Designing a minibinder against sarcosine oxidase subunit gamma

A phenylalanine juts from a helix of this target, offering an aromatic ring between the chain's N-terminal strand and a strand farther along. The target is the gamma subunit of sarcosine oxidase from Pseudomonadota, and the binder is a 63-residue miniprotein with two helices and two strands. Every structure and binding outcome here is computed, and none has been measured.

Target sequence: MSDITLETPEQLPKLVTHQRPLPSEPNIVGESPLHHADLDSIATQGPQVGGVHFCEHKLLGLLTLRCTPSSEQQSEITALLGVVLPMKPLTSVVNGDISVRWVGPDEWLIIVPGEQAFDIETRFFETLSGHFSLVNISGGSTVFDVSGDHVVDMLKKSIPVDLHIREFPVGKVVSTIFAKSGAIICRLGDNHFELVVRRSFADYLWLWIQDASREYGLVVKAT

Starting binder: SEAERRIDELIRRIIELGSAGRFDEMFAAARELRRVAKRAGGYPAFAISFKYEGLPYRLRIRV

Structure prediction before any mutation:
């Protein structure tokens, strides 16, 4: 059994089904880097009132698109995803369970339900013309959902970006430093953010959030 | 971080090599990606897709 395998064109059409995810992903998808923290127990048994609310969205599909999209490619992507790529810097678009976040020149983060990630990846490869790269980072990244009356106060202890809503409106996306790691932060509501973080730093950032939230009260929510 | 930049560089190199049909070099880059990702931690697998001669390929790396 090889740790590195190349799937050929003959294999790929047979592996893509709406009812069957690829086996190579399932042995990892069900386990969060925060599994040892037992977040479900904390959510059930811990405080239910507090100024900062935290949960981990551990079952999302995370895809990084790099592309200088032609008009043809833009149309193809719109047909694939049901949304127009956000071409304005630091913006995002959403259609149902799919979101697309501008994260840099020629780079977007596409967030989908975890079970759809492989199918969407395959459709990109089968239908998108021209030059692009699409990388599934679901195995190496996770999503922290933070909210509450004091969430901005908590985030300001580390995030160097101005988080006031005039400077950071709903839908704005910034790639920034969060403690010792890069994070992609997006505002979803007045007191609601998502942070995409590397799994290698997730346990550290969870401990950091606990400490930073102590004075406000931390509520862990089930996913 | 330096590990994250190196991982990004290797992913781009893999796509470039695979798209050009330089599969031996692509596998060498994949082995290096696996090594760097294993040391860094938090990267259980990669699935890297590319087109060569208009046909789809996928490189799977189990870390």
């Amino acid at each position: 059994m090889s740790d590195i395998t190349l799937e050929t064109p003959e294999q790929l059409p047979k592996l893509v089904t709406h009812q069957r995810p690829l086996p190579s992903e399932p042995n990892i998808v069900g386990e969060s880097p925060l599994h040892h923290a037992d977040l479900d127990s904390i959510a059930t048994q811990g405080p239910q009132v507090g100024g900062v609310h935290f949960c981990e969205h551990k079952l999302l599909g995370l895809l990084t698109l790099r592309c200088t999209p032609s008009s043809e490619q833009q149309s193809e992507i719109t047909a694939l995803l049901g949304v127009v790529l956000p071409m304005k810097p630091l913006t995002s678009v959403v259609n149902g369970d799919i979101s697309v976040r501008w994260v840099g020149p020629d780079e977007w983060l596409i967030i989908v339900p975890g079970e759809q990630a492989f199918d969407i990846e395959t459709r990109f490869f089968e239908t998108l013309s021209g030059h692009f790269s699409l990388v599934n980072i679901s195995g190496g990244s996770t999503v922290f959902d933070v909210s509450g009356d004091h969430v901005v106060d908590m985030l300001k202890k580390s995030i160097p970006v101005d988080l006031h809503i005039r400077e950071f409106p709903v839908g704005k996306v910034v790639s920034t430093i969060f403690a010792k790691s890069g994070a992609i932060i997006c505002r979803l509501g007045d007191n609601h953010f998502e942070l995409v973080v590397r799994r290698s730093f997730a346990d550290y950032l969870w401990l950091w959030i606990q400490d930073a939230s102590r004075e406000y009260g931390l509520v862990v929510k089930a996913t | 971080s330096e590990a994250e930049r190196r991982i990004d560089e290797l992913i781009r190199r893999i796509i470039e090599l695979g798209s050009a049909g330089r599969f031996d070099e692509m596998f060498a880059a994949a082995r290096e990606l696996r090594r760097v990702a294993k040391r860094a931690g938090g990267y259980p697998a990669f699935a890297i897709s590319f087109k060569y001669e208009g046909l789809p390929y996928r490189l799977r790396i189990r870390v």

That phenylalanine is Phe125, and the binder's Ser49, Lys51 and Pro56 start out against it. The binder's second strand pairs with the target's N-terminal strand, its second helix covers target Ile4 and Leu6, and its first helix reaches target Arg198. Each mutant is made from, and compared with, the best design so far, called the template.

Do Ala47 to Ile and Lys51 to Pro disrupt the binder's association with the target?

Result: Yes, association is predicted to suffer. In the template, Ala47 only grazes target Asn136, while Lys51 lies on target Phe125 and hydrogen-bonds to the backbone there and at Leu128. Proline cannot donate those bonds and suits strands poorly, a plausible cause, though the mutant has no reliable pose to check.

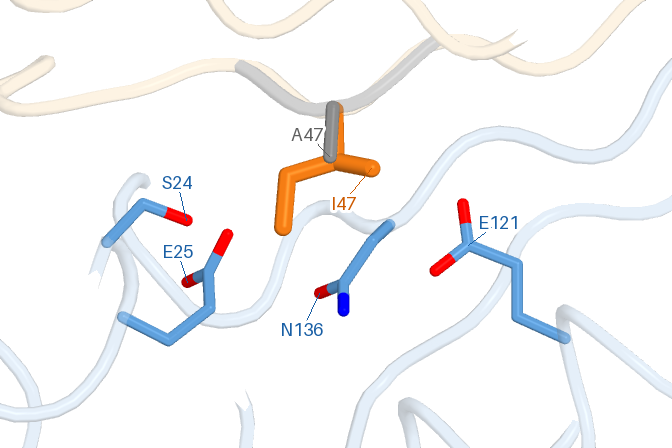
Ala47 to Ile near target Glu121 and Asn136, overlaid on the template's pose, with the old side chain gray, the new one orange and target residues blue. Only one of the repeated predictions is pictured each time, with dashes for its possible hydrogen bonds; the discussion ignores those that don't recur across predictions.

Is Phe27 to Tyr, together with Gly41 to Pro, deleterious to binding?

Result: Yes, it is modelled as deleterious. Phe27 covers target Ile4 and Leu6, a greasy spot for a hydroxyl. Gly41 has no steady contact, but proline could stiffen its loop. Either might explain why the mutant cannot be placed with confidence.

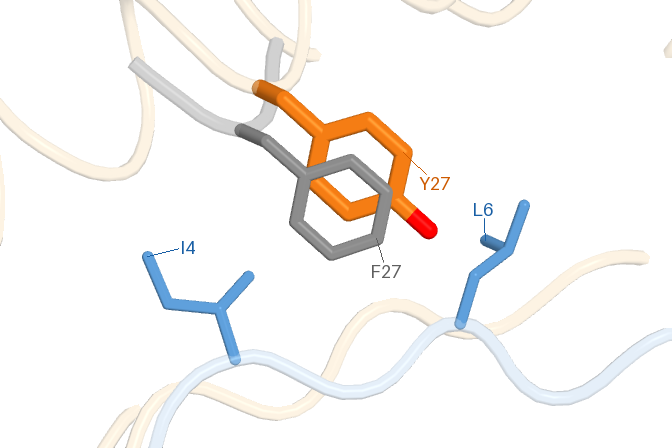
Phe27 to Tyr beside target Ile4 and Leu6.

Is the mutant with Arg34 to Phe and Lys51 to Trp going to bind worse?

Result: Yes, much worse by prediction, and its position is uncertain. Arg34 forms a salt bridge with target Asp3 and leans on Ile4. Phenylalanine cannot keep that charge pair, and tryptophan probably cannot reproduce the backbone bonds made by Lys51.

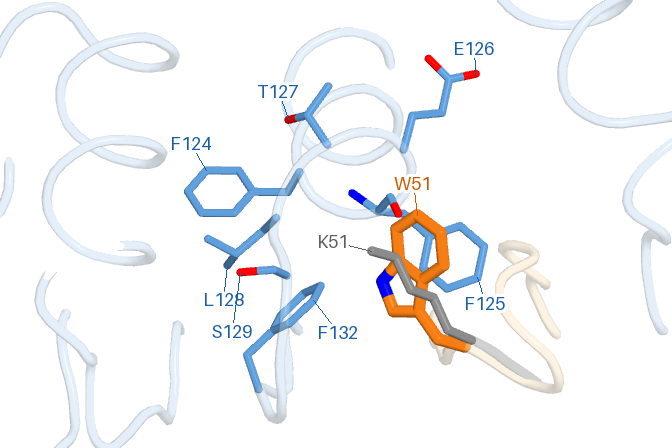
Lys51 to Trp near target Phe125 and Leu128, overlaid on the template's pose.

Would passing over Arg12 to Thr with Arg62 to His mean missing a better binder?

Result: No, predicted binding declines. Threonine removes a likely repulsion between binder Arg12 and target Arg66, yet no convincing complex emerges. Arg62 rests against target Met1 and Asp3 and pairs with the Asp3 backbone, so the shorter histidine may hold that strand end less well.

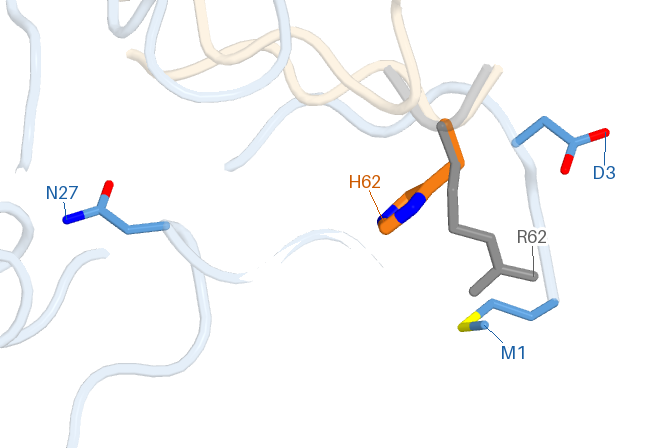
Arg62 to His near target Met1 and Asp3.

Would Glu4 to Asp with Ile61 to Val count as affinity-maturing?

Result: No, the pair erodes computed affinity. Glu4 makes a salt bridge to target Arg198, and Ile61 sits against target Ile4. Each substitution removes one carbon, so lost reach is a reasonable guess, with no dependable pose to confirm it.

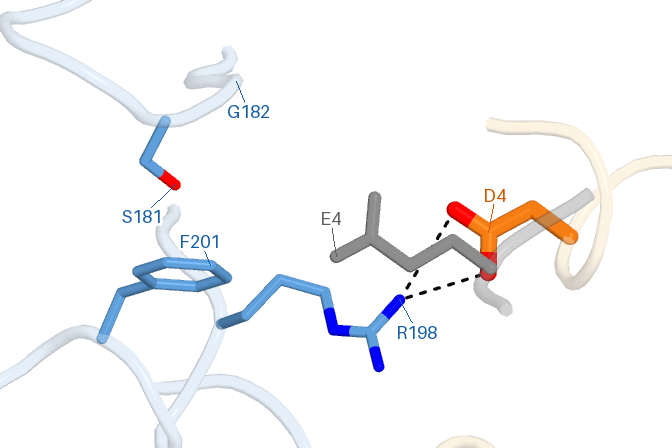
Glu4 to Asp near target Arg198 and Phe201.

Do Lys51 to Gln and Arg58 to Tyr disrupt association?

Result: Yes, severely in the model, which finds no settled arrangement. Arg58 pairs with the backbone of target Glu7 and stretches toward Leu12 and Phe118, a path that a rigid ring may not follow. Glutamine is also shorter than Lys51 and uncharged, so the blame cannot be divided.

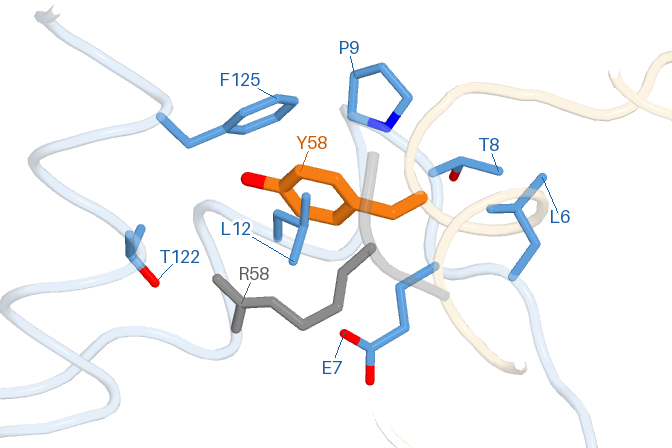
Arg58 to Tyr near target Glu7, Leu12 and Phe125, overlaid on the template's pose.

Is Glu4 to Asp deleterious when combined with Arg58 to Glu?

Result: Yes, binding is expected to weaken, and the pose is doubtful. Besides shortening the binder's link to target Arg198, this mutant puts an acid near target Glu7 and Glu121. Repulsion is plausible, but neither substitution is tested alone.

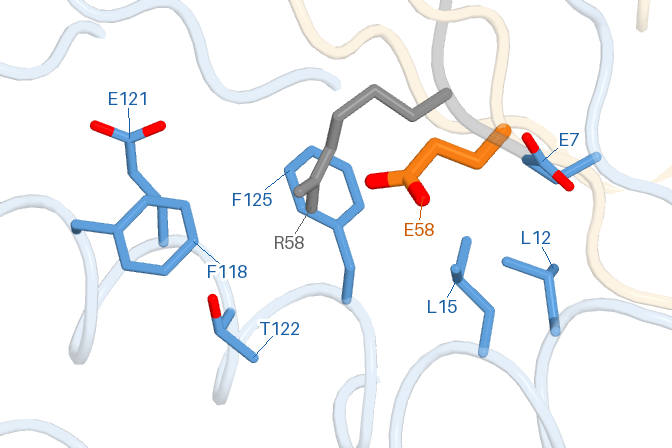
Arg58 to Glu among target Glu7, Phe118 and Glu121.

Will Pro44 to Arg with Tyr57 to Trp bind worse?

Result: Yes, the prediction is far worse, with no trustworthy complex. Pro44 has no consistent target contact, whereas Tyr57 nestles against target Leu6, Thr8 and Pro9. Tryptophan may fit that spot poorly, although the arginine could also contribute.

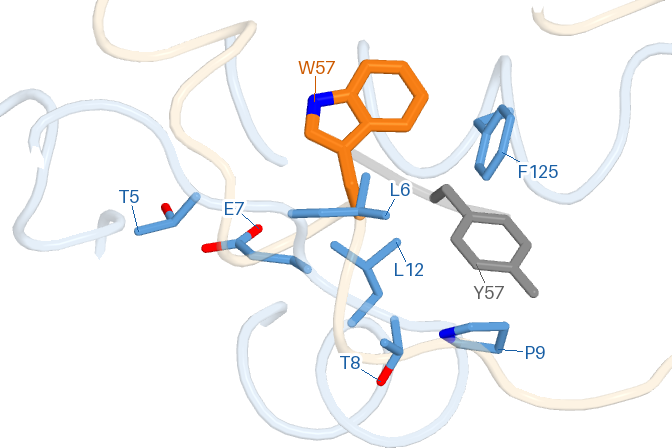
Tyr57 to Trp near target Leu6, Thr8 and Pro9, overlaid on the template's pose.

Would skipping Asp8 to Trp with Leu59 to Lys cost us a better binder?

Result: No, modelled binding falls steeply. Asp8 loses the charge behind its salt bridge to target Arg198, while lysine brings a charge to where Leu59 meets target Ile4 and Leu6. Both look costly, and the mutant finds no clear seat.

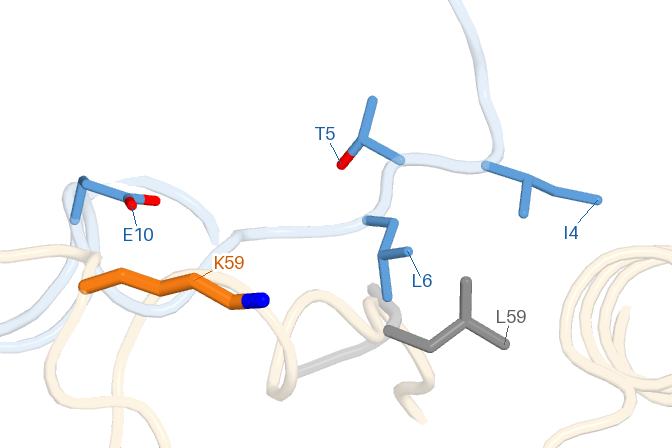
Leu59 to Lys near target Ile4 and Leu6, overlaid on the template's pose.

Do Pro44 to Asp and Ala45 to Ser mature affinity?

Result: Yes, predicted affinity improves, and this mutant becomes the template. Both positions were largely idle. Now the pose shifts and both form backbone hydrogen bonds with target Asn136. Asp44 also rests against that residue and bonds to the backbone of target Gly139, while Ser45 bonds to target Glu121.

Removing proline frees a backbone NH, which may help the first strand pair with the target. That is not a full explanation, since the earlier mutant carrying Arg44 also lacked the proline. Elsewhere, binder Asp8 trades target Arg198 for Arg66, binder Ile15 reaches target His131, and binder Ser49 lets go of target Glu121.

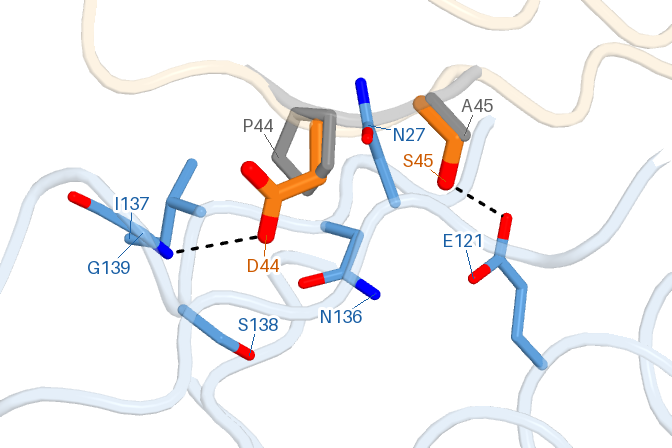
Pro44 to Asp and Ala45 to Ser near target Glu121, Asn136 and Gly139, with the old binder overlaid on the new pose.

Do Ala47 to Glu and Phe50 to Trp disrupt association?

Result: Yes, the predicted disruption is large and leaves the pose unresolved. Ala47 now tucks against target Phe125 and pairs with the backbone of Leu134. A larger side chain may not fit, especially an acid near target Glu121. Tryptophan could also disturb the contact between binder Phe50 and target Leu6.

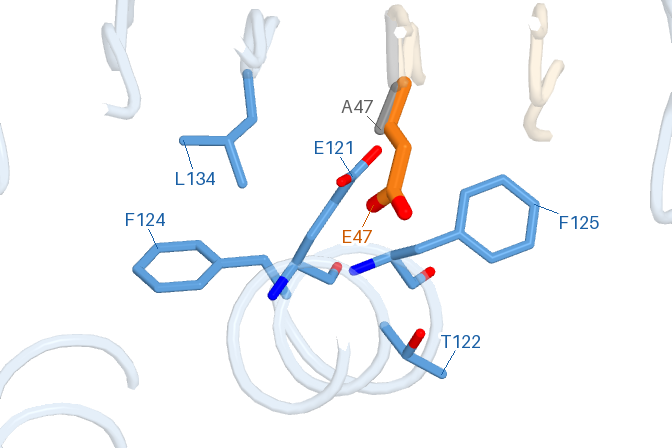
Ala47 to Glu near target Glu121, Phe125 and Leu134, overlaid on the template's pose.

Is Leu59 to Tyr with Arg62 to His deleterious?

Result: Yes, strongly so by computation, with no credible placement. Leu59 touches target Leu6, and Arg62 pairs with the backbone of target Asp3. Both mutants that replace Leu59 do badly, suggesting a need for a compact hydrophobic side chain, but His62 has also appeared in a weaker mutant before.

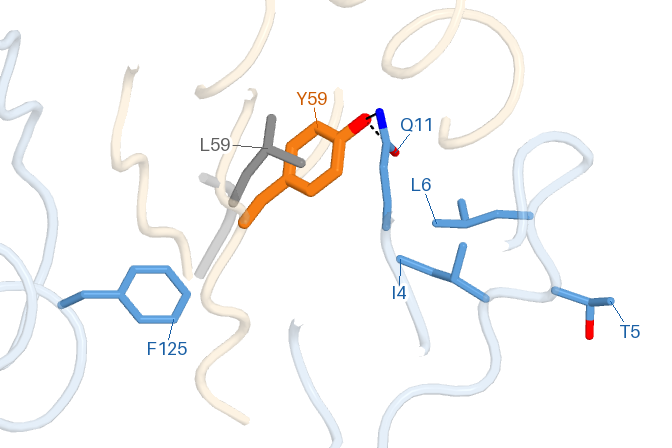
Leu59 to Tyr near target Ile4 and Leu6.

Is Ser45 to Ala with Tyr57 to Phe going to bind worse?

Result: Yes, far worse in the prediction, and the binder's position becomes uncertain. Each substitution deletes a hydroxyl. Ser45 can no longer offer one to target Glu121, while the ring at binder position 57 could still meet target Leu6, Thr8 and Pro9. The template's contacts do not readily explain so large a drop.

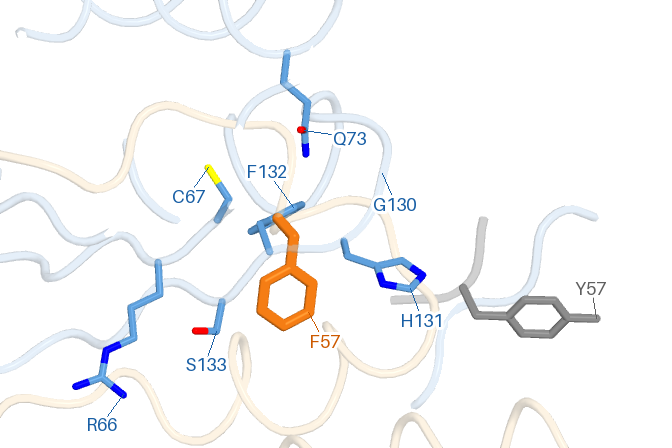
Tyr57 to Phe, overlaid on the template's pose, with target Arg66, His131 and Phe132 drawn.

Would leaving out Ser49 to Phe with Lys51 to Arg mean missing a better binder?

Result: Yes, it is predicted to bind far better, and it becomes the template. Ser49 touched target Phe132 and bonded to the backbone of Gly130. Phe49 keeps the backbone pairing with target Phe132 and settles against Phe125, Phe132 and Leu134. Arg51 merely brushes target Gly130, giving up the bond that Lys51 had with His131.

Filling that hydrophobic patch is the likelier source of the gain, though the substitutions arrive together. Binder Phe23 also reaches target Leu6, and binder Ala40 gains a backbone bond to target Arg198. The links from binder Glu4 to target Arg198 and from binder Ser45 to target Glu121 disappear.

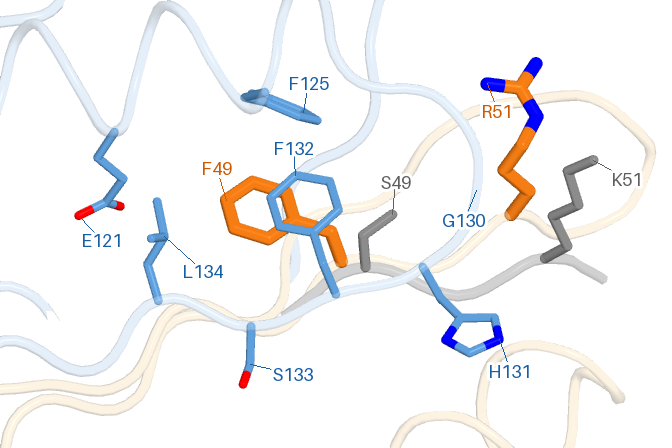
Ser49 to Phe and Lys51 to Arg near target Phe125, Gly130, Phe132 and Leu134.

Would Gly42 to Ala with Ile48 to Val be an affinity-maturing change?

Result: No, computed affinity stays about flat, and the template is kept. Ala42 leans on target Arg198, which glycine only skimmed, but the bond from binder Ala40 to that arginine is lost, perhaps cancelling any benefit. Val48, like Ile48, hardly meets target Phe132 and Ser133.

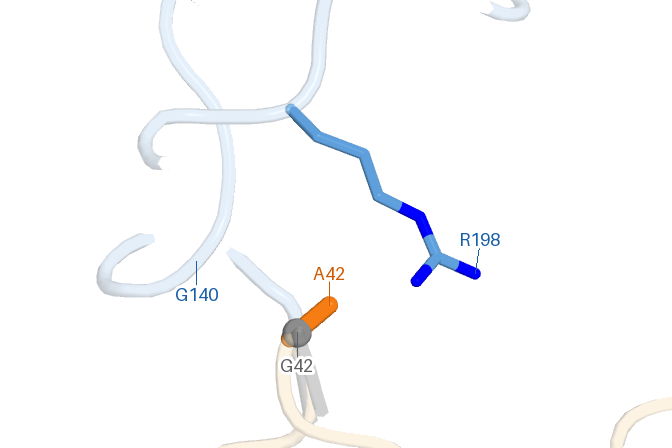
Gly42 to Ala beside target Gly140 and Arg198.

Do Asp44 to Gly and Phe49 to Met disrupt association?

Result: Yes, predicted association collapses and no firm pose remains. Glycine removes the side chain lying by target Asn136 and Gly139 and may loosen the strand. Methionine is hydrophobic but lacks the flat ring that meets target Phe125, Phe132 and Leu134. Either loss could be responsible.

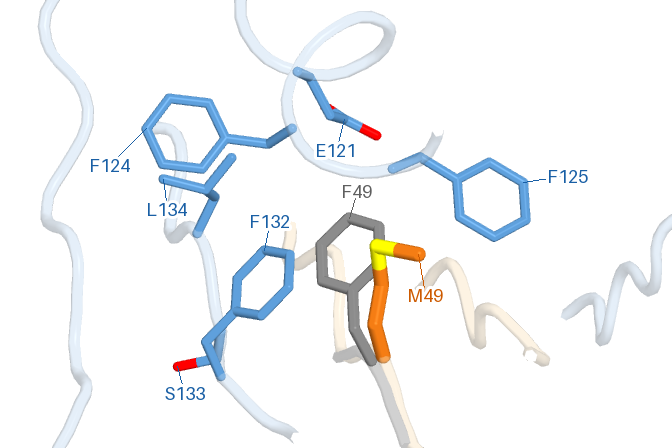
Phe49 to Met near target Phe125, Phe132 and Leu134, overlaid on the template's pose.

The best design overall carries Pro44 to Asp, Ala45 to Ser, Ser49 to Phe and Lys51 to Arg. It is predicted to bind far better than the start, with a confidently modelled interface.

Final binder: SEAERRIDELIRRIIELGSAGRFDEMFAAARELRRVAKRAGGYDSFAIFFRYEGLPYRLRIRV

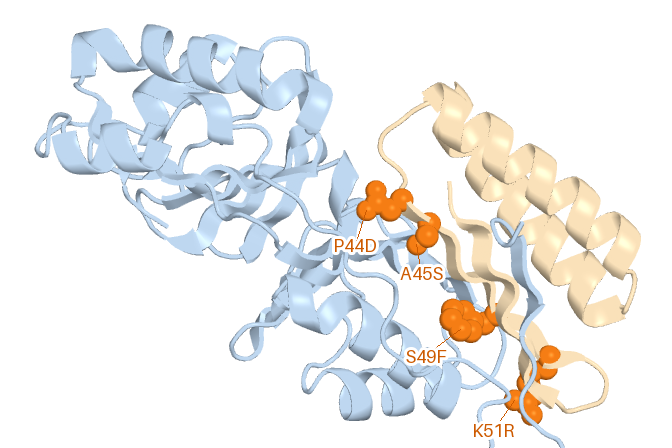
The final complex, with the target pale blue, the binder pale orange and the side chains that differ from the start as orange spheres.

The predictions favor a binder that pairs with two target strands. Binder positions 44, 45, 47 and 49 hydrogen-bond along the backbone of target Asn136, Leu134 and Phe132, while positions 58, 60 and 62 follow target Glu7, Thr5 and Asp3. On the first strand, the favored side chains are aspartate at 44, serine at 45, a small alanine at 47 and an aromatic ring at 49 to meet the target's Phe125 patch.

Target Ile4 and Leu6 call for hydrophobic cover, supplied by binder Phe23, Met26, Phe27, Ala30, Phe50, Tyr57, Leu59 and Ile61. The target's acids suit arginines, with binder Arg34 and Arg62 at Asp3, Arg58 at Glu7, and Arg58 and Arg60 at Glu121.

The models argue against proline in the first strand, acids facing target Glu121, and extra charge or bulk over target Ile4 and Leu6. Because every mutant changes two residues, these preferences are inferences, with no single substitution isolated.